The target is the OV-16 antigen, a nematode protein, and the sequence here may be a single domain of it. The binder is a 66-residue helical miniprotein.

Target sequence: MADIAAAFAQHEITPKIIENAPKQKLHLCWDGIQVEPGMTLQVRNLKNAPRWALPGADPESIYTVLMIDPDNLSRKNPSVAEWLHWLVCNIPASNIIDGINGGQHQMAYGSPAPGPRTDLHRYVILMWEHQGRRISVPKPSSRAKFNVKQFIEKNKLGDPIAGNFFLAQHEG

Starting binder: GIDLANPTEAEKRALGKELAKEVRKVDDLIKLLAKYKSKFKSENDLSRFEPLAFYFFQEALEEAEQ

Predicted complex (target, then binder):
């Protein structure tokens, strides 16, 4: 709703990383921790993939989920951004509650590992609906320099229907 | 060797310096790190290592330029 768009703009995720904010929060949970946009989380609690949910998902649709860090190596010097943490394509609606068992995992979940003295990194999770049309995405050869805008354009994904983000930093 | 699952900060810096002796460009580092994939027990362990390897590699290059 308006709160997620304001958070995305406040944290400069829009328009720099994606053109328009999602209209709906993607529900994310790590071990009982429910993520609110802009929340600071501890890296040690993010080792395993989160559960996700999208209330009101269209049972006839197909989804793609992406998790990236635009601040690698740091927000001030993002020389290898965007860092690809997770890419699951062509998820049937029946698997939206936990996408781990559904869809094509073109990049396995890689937990946040921000470098020391790089301050807070933003971790952005985006979901697209492609209304029953499947997309063809080859497995990326590297997590470095992913290019979210090119990914969106190449696959004709448009604006994400849902998303979330959190902040985290090195924990020594 | 280094315990790649839980290296100390000193071990990470030493690895960064060794990588910087081997290659000078990020694209070449990507290729070099592909050779280390077999040394990791899981994809998640590899994925936690890679961003730190890039960080300490860049740190070592900047120190060499000073």

The target's site is mostly loops: Lys47, Asn72, Leu73, Val80, much of the stretch from Ala108 to Thr118, and Ser142 to Lys145. Strands contribute Trp83 and His85.

All structures and changes in binding described here are computed predictions, with no measurement to confirm them. Each variant makes one or more swaps in the current lead, the best design so far, and is compared with it. The starting binder cannot be placed reliably on the target, so its contacts are unknown.

## Variant 1

Problem: E50Q removes a negative charge from the binder's helix 3, at a position whose contacts are unknown. Does it help?

Solution: The swap brings a predicted loss and is dropped. The binder's placement stays uncertain, so contacts offer no explanation.

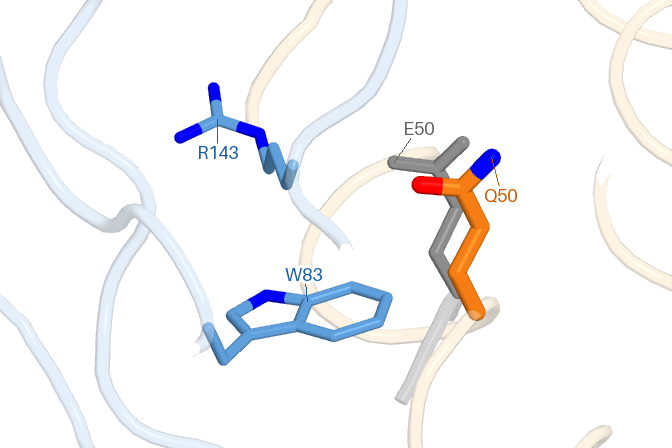
E50Q near target Trp83 and Arg143, with the old side chain in gray, the new one in orange and target residues in blue. Only one of the repeated predictions is pictured each time, with dashes for its possible hydrogen bonds; the description keeps to bonds found in a majority of the models.

## Variant 2

Problem: E9K+K12H+F54W alters charges in helix 1 and enlarges an aromatic ring in helix 3. None of the old residues has known partners. How does it fare?

Solution: It comes out behind in the prediction. There is still no reliable model of the complex, and no swap can be singled out.

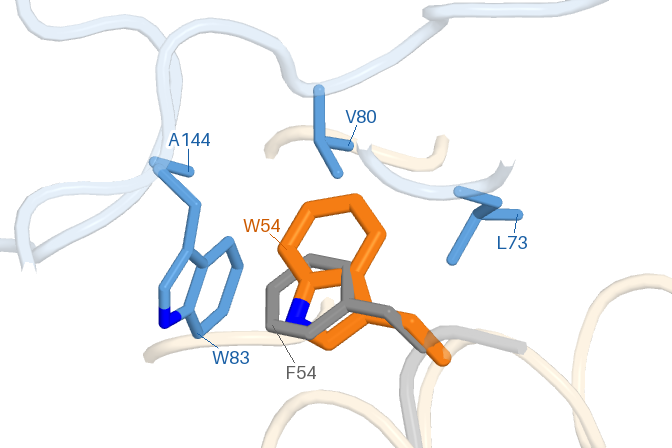
F54W with target Leu73, Val80, Trp83 and Ala144.

## Variant 3

Problem: E43W+S47E+Y55S adds a ring, moves a charge and removes another ring along helix 3, where contacts remain undefined. What follows?

Solution: The set is predicted to be deleterious. The binder finds no clear position, leaving the cause open.

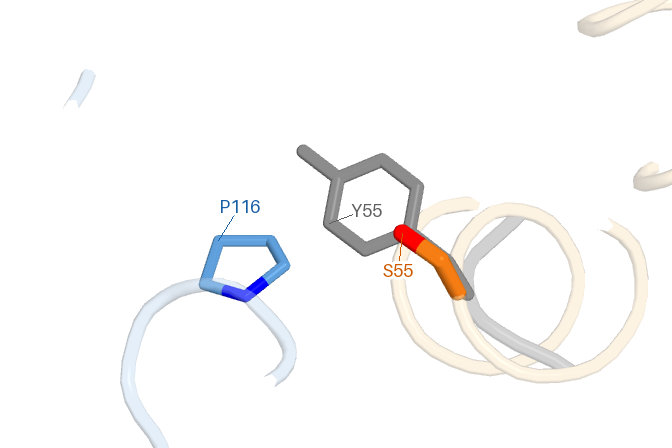
Y55S near target Pro116, with the old binder laid onto the new pose.

## Variant 4

Problem: Y55T+F56W shrinks one helix 3 aromatic and enlarges its neighbor, neither with established contacts. Is the trade useful?

Solution: The variant is inferior by the score, and its docking is too uncertain to show why.

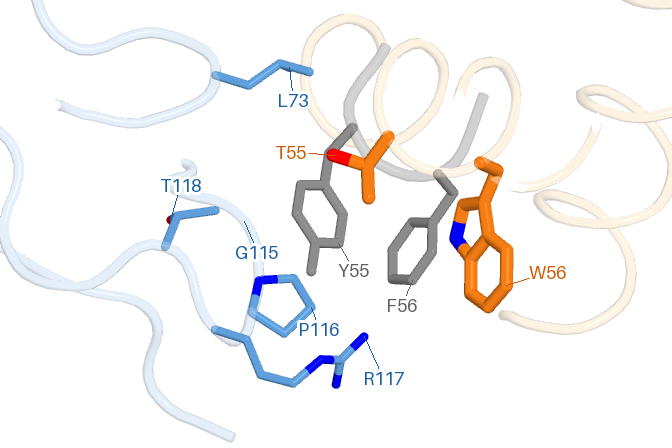
Y55T+F56W with target Leu73 and Gly115 to Thr118.

## Variant 5

Problem: K12Q+P51A neutralizes a helix 1 lysine and replaces a helix 3 proline, both without known partners. What is the effect?

Solution: The pair is predicted to be neutral, and the starting binder remains the current lead. Alanine usually suits a helix better than proline, but no dependable binding mode emerges.

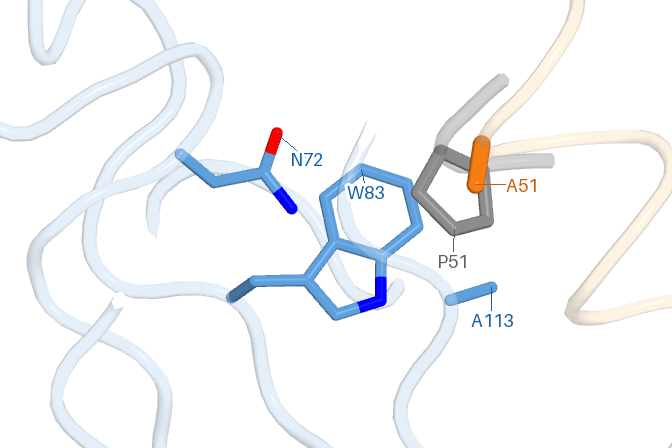
P51A with target Asn72, Trp83 and Ala113.

## Variant 6

Problem: Y55A alone cuts binder Tyr55, whose contacts are unresolved, back to a methyl group. What happens?

Solution: This is predicted to destabilize the complex. Placement remains unreliable, but the isolated swap suggests that the side chain at 55 contributes something alanine cannot.

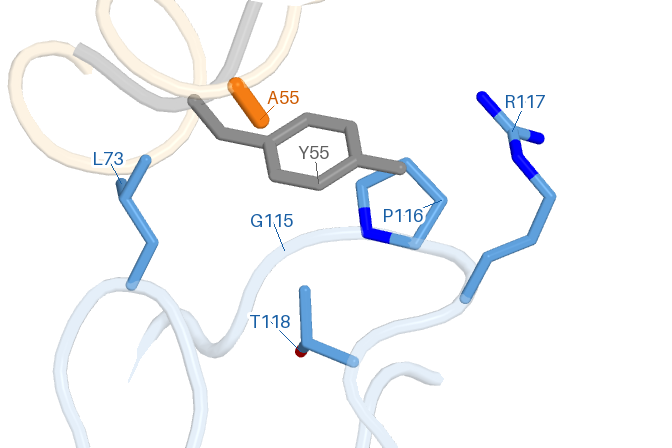
Y55A with target Leu73 and Gly115 to Thr118.

## Variant 7

Problem: E43D+Y55R shortens an acid and puts a positive charge in place of the tyrosine. Neither old residue has defined contacts. Which way does the prediction move?

Solution: The result is a predicted loss, again without a trustworthy structure. Either swap could be responsible.

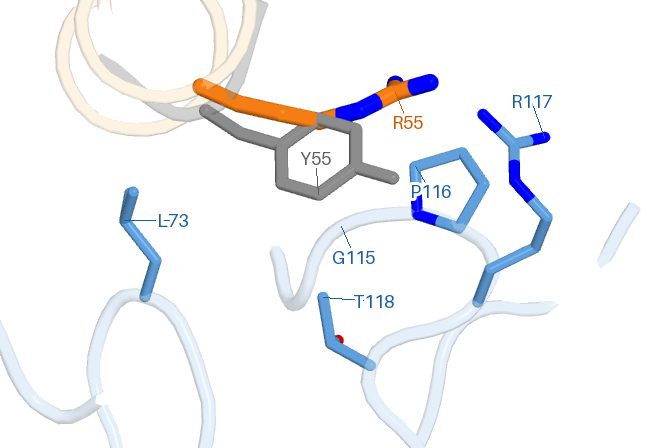
Y55R with target Leu73 and Gly115 to Thr118.

## Variant 8

Problem: Y55F keeps the ring of Tyr55, whose partners are still unknown, and removes its hydroxyl. Does that matter?

Solution: It gives a predicted gain and becomes the current lead. The binder now has a credible position, with Phe55 resting on target Pro116 and Thr118. Aromatic rings pack well against proline, and this patch probably accommodates a plain ring more easily than one tipped with a hydroxyl.

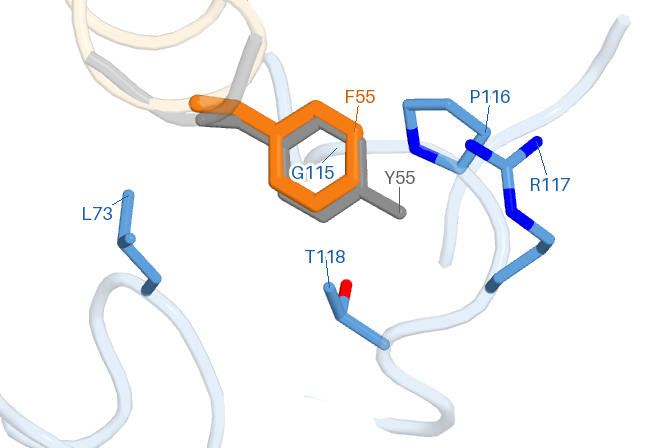
Y55F with target Leu73 and Gly115 to Thr118.

## Variant 9

Problem: P51I+L52Y changes adjacent helix 3 residues. Binder Pro51 lies against target Trp83, while Leu52 only grazes Ala113 to Pro116. How does the pair compare?

Solution: It comes out far ahead in the prediction, and both swaps are kept. Ile51 contacts target Ala113 as well as Trp83, while Tyr52 just brushes Ala113. Binder Arg48 gains packing on Ala113 and a hydrogen bond to the target's Pro112 backbone. Binder Arg13 no longer sits near the like-charged target Arg117, although binder Glu43 loses a salt bridge to Arg143 and binder Phe56 stops packing on Pro116.

Isoleucine may fill the apolar space better and regularize the helix. Relief from proline alone seems insufficient, given the neutral variant containing Ala51, but neither swap is tested separately.

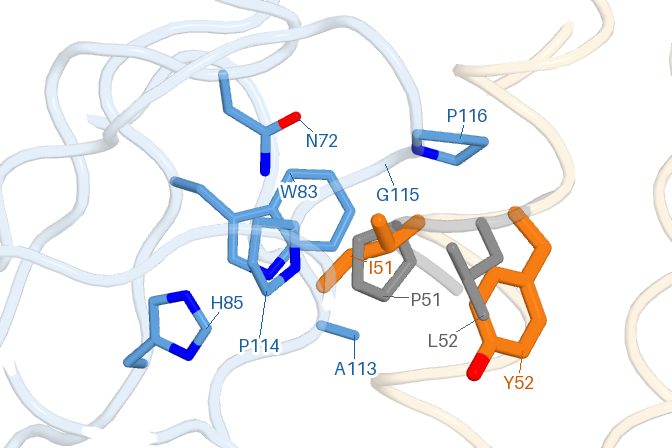
P51I+L52Y with target Asn72, Trp83, His85 and Ala113 to Pro116.

## Variant 10

Problem: A10E+F56Y+A64L changes one residue in helix 1 and two in helix 3, none in steady contact with the target. Can they make a difference?

Solution: The set is predicted to be beneficial and is carried forward. Tyr56 lightly touches target Pro116, while Glu10 and Leu64 make no lasting contact. Binder Asn44 gains packing on target Gly110, and binder Arg48 loses hydrogen bonds to Ser111 and the Pro112 backbone. These shifts do not clearly explain the gain.

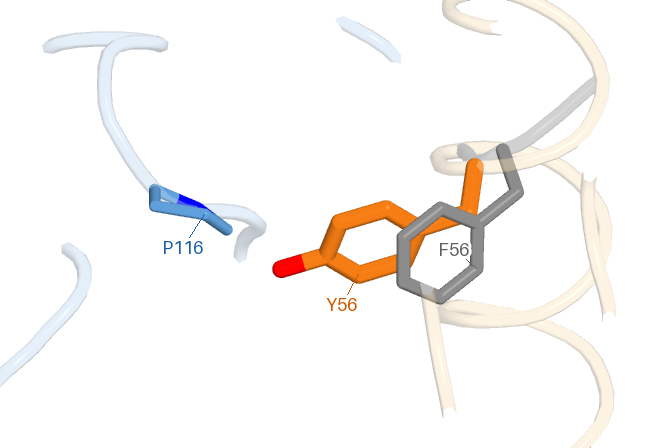
F56Y with target Pro116.

## Variant 11

Problem: V26I adds a carbon to a helix 2 valine that rests on target Val80. What does the extra bulk do?

Solution: The prediction is essentially unchanged, so Val26 stays. Isoleucine meets the same partner, suggesting that either branched apolar side chain serves.

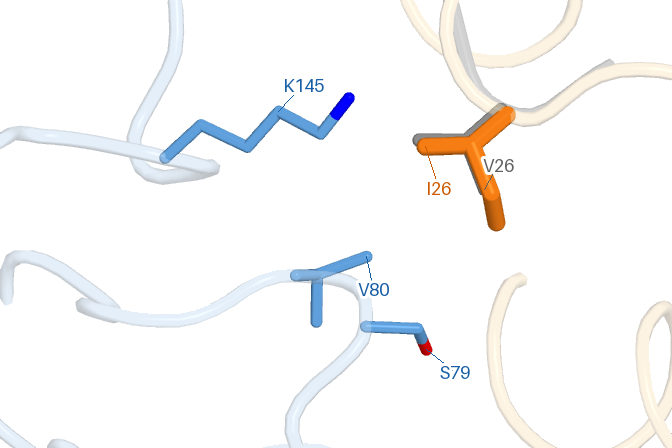
V26I with target Ser79, Val80 and Lys145.

## Variant 12

Problem: E9R+F55Q reverses a helix 1 charge that has no steady partner and replaces the ring now lying on target Leu73, Gly115, Pro116 and Thr118. How does it do?

Solution: It is predicted to be neutral and is not kept. Arg9 makes no steady contact. Gln55 retains packing on Gly115 and hydrogen-bonds to the Pro116 backbone. Binder Glu43 regains its salt bridge to target Arg143, while binder Asn44 loses its Gly110 contact and its bond to the Lys47 backbone. New polar contacts may offset the lost packing, so a ring at 55 does not appear indispensable.

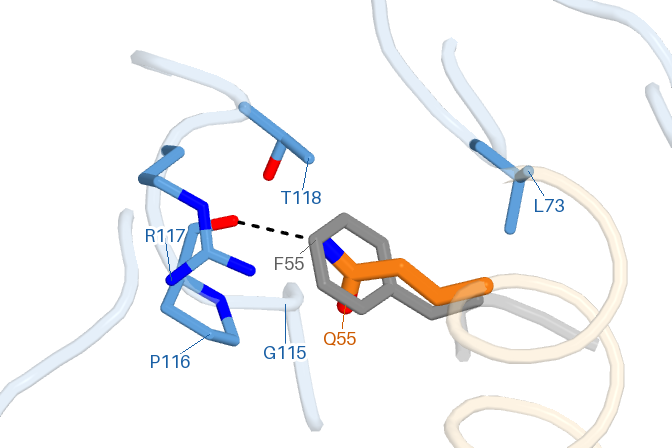
F55Q with target Leu73 and Gly115 to Thr118.

## Variant 13

Problem: N44E+I51P+F55Y adds an acid and restores two starting residues. Binder Asn44 touches target Gly110 and hydrogen-bonds to Ser111 and the backbones of Lys47 and Ser111. Ile51 sits on Trp83 and Ala113, and Phe55 on Leu73, Gly115, Pro116 and Thr118. What is the outcome?

Solution: A large predicted loss rules it out. Glu44 holds no steady contact, while Pro51 keeps both partners. Tyr55 leaves Leu73 but hydrogen-bonds to Arg117 and the Pro116 backbone. Binder Ser47 and Arg48 lose their packing on target Arg143 and Ala113, and binder Ile30 gains contact with Lys145.

Glutamate cannot donate hydrogen bonds as asparagine does, which may be costly here. The two reversions could also contribute.

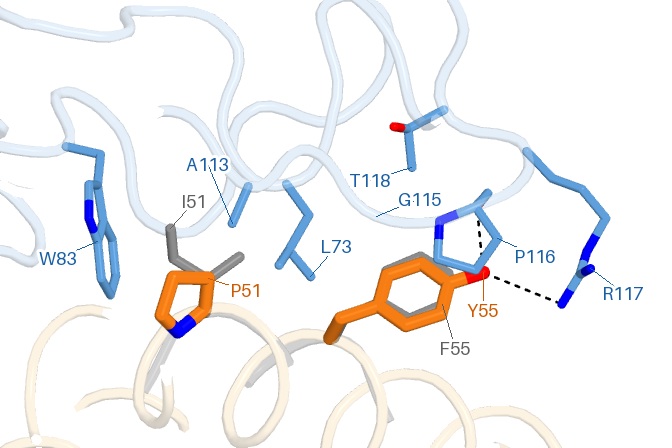
F55Y+I51P with target Leu73, Trp83, Ala113 and Gly115 to Thr118.

## Variant 14

Problem: D27R+E43F+Q58R changes helix 2's Asp27, which forms a salt bridge with target Lys145, and helix 3's Glu43 and Gln58, which touch Ala108 and Leu73. How does the complex respond?

Solution: The variant is far inferior by the score, and the binder can no longer be placed reliably. Trading two acids and an amide for two arginines and a ring plausibly suits this lysine- and arginine-rich site poorly, though the swaps' effects cannot be separated.

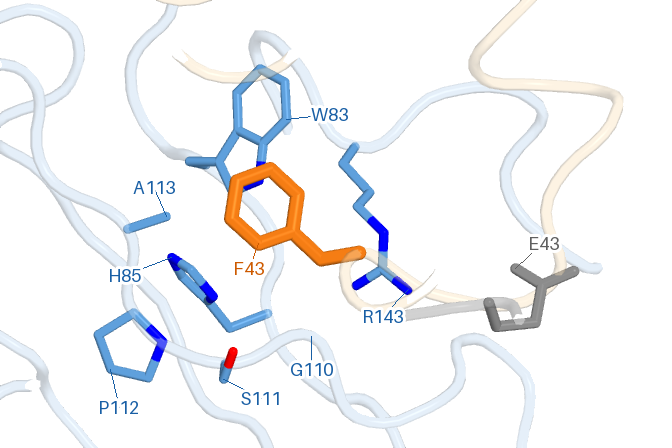
E43F with target Trp83, His85, Gly110 to Ala113 and Arg143, the variant laid onto the earlier design's pose.

## Variant 15

Problem: N44Q lengthens the binder amide that touches target Gly110 and hydrogen-bonds to Lys47 and Ser111. Does the added reach change anything?

Solution: It is predicted to be deleterious, so Asn44 stays. Gln44 keeps the hydrogen bonds and adds packing on Ser111, and binder Glu43 pairs with target Arg143. The contacts do not explain the loss, although a longer, more flexible side chain may cost more to hold in place.

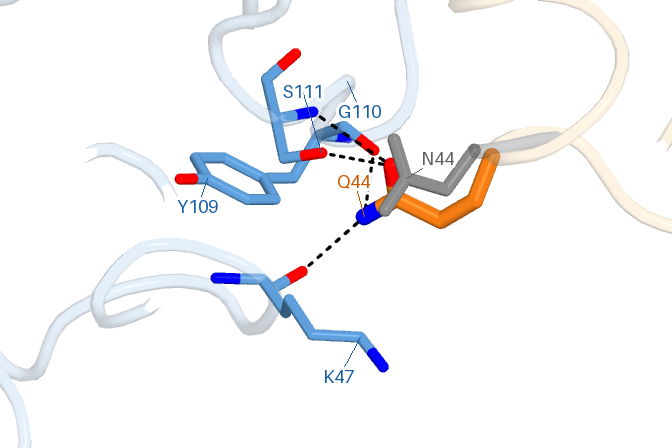
N44Q with target Lys47, Tyr109, Gly110 and Ser111.

## Variant 16

Problem: E59Q removes the charge from a helix 3 glutamate that forms a salt bridge with target Arg117. What does that do?

Solution: The variant comes out level in the prediction, and Glu59 is retained. Gln59 hydrogen-bonds to the same arginine, so a neutral polar partner seems sufficient.

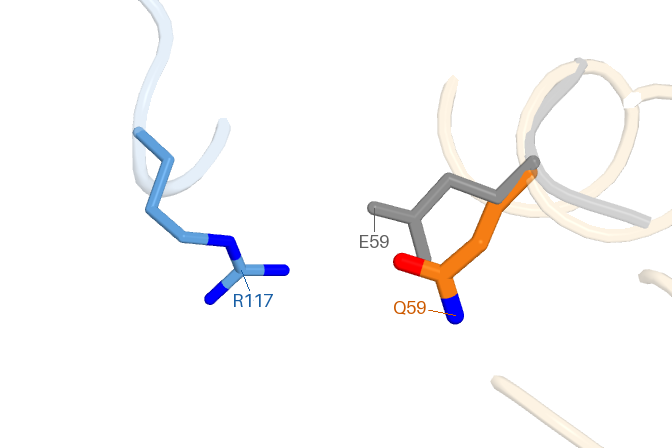
E59Q with target Arg117.

## Variant 17

Problem: S47F+F55Y+Q58F makes helix 3 more aromatic. Binder Ser47 lies against target Arg143, Gln58 against Leu73, and Phe55 against Leu73, Gly115, Pro116 and Thr118. How do the rings fare?

Solution: They are predicted to destabilize the complex greatly, and no reliable placement remains. The new phenylalanines may crowd the interface, and the hydroxyl at 55 is already disfavored when compared alone. Their shares of the loss are unknown.

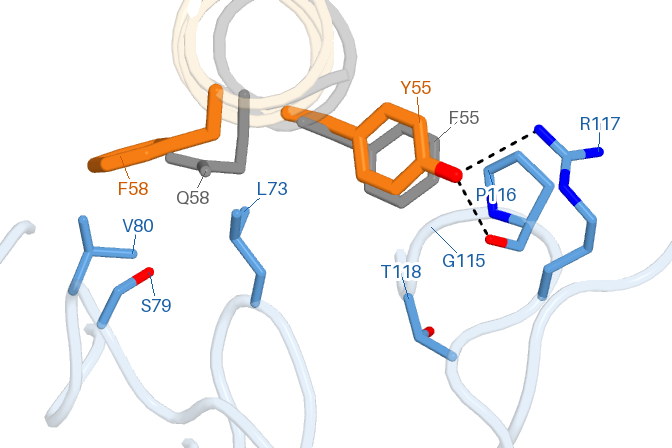
F55Y+Q58F with target Leu73, Ser79, Val80 and Gly115 to Thr118.

## What this target wants

The best design is variant 10, which carries A10E+P51I+L52Y+Y55F+F56Y+A64L. It is far ahead of the start in the prediction, with a confidently modelled interface.

Final binder: GIDLANPTEEEKRALGKELAKEVRKVDDLIKLLAKYKSKFKSENDLSRFEIYAFFYFQEALEELEQ

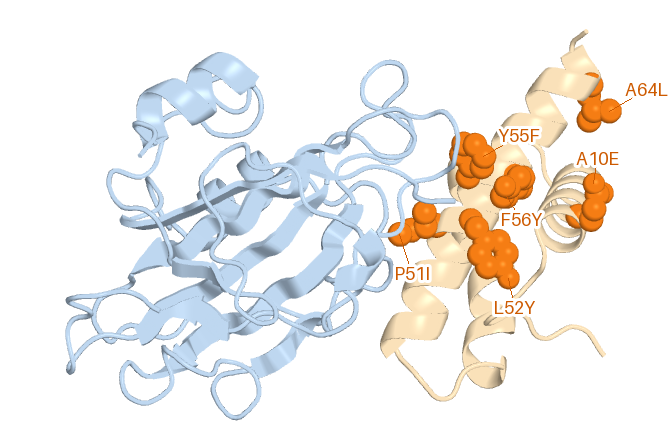
The final complex, with the target pale blue, the binder pale orange and side chains that differ from the start as orange spheres.

The predictions favor an apolar center on binder helix 3. Ile51, introduced together with Tyr52, covers target Trp83 and Ala113. Phe54 meets Val80, Trp83 and Ala144, and Phe55 spans Leu73 and the loop around Pro116. Phenylalanine at 55 has the clearest support, although glutamine is tolerated in one combination. From helix 2, Val26 (or isoleucine) and Ile30 add packing on target Val80 and Ala144.

Around this center, the modelled interface uses polar residues. Binder Asn44 supplies a short amide for target Lys47 and Ser111, Asp27 pairs with Lys145, and either glutamate or glutamine at 59 serves Arg117. Binder Glu43, Ser47, Arg48, Glu50 and Gln58 lie against target Ala108, Arg143, Ala113, Trp83 and Leu73, respectively.

Single swaps in the prediction argue against glutamine at 44, and, in the starting binder, against glutamine at 50 and alanine or tyrosine at 55. Combined swaps suggest, less certainly, avoiding an acid at 44, added positive charge at 27 and 58, and bulky rings at 43, 47 and 58.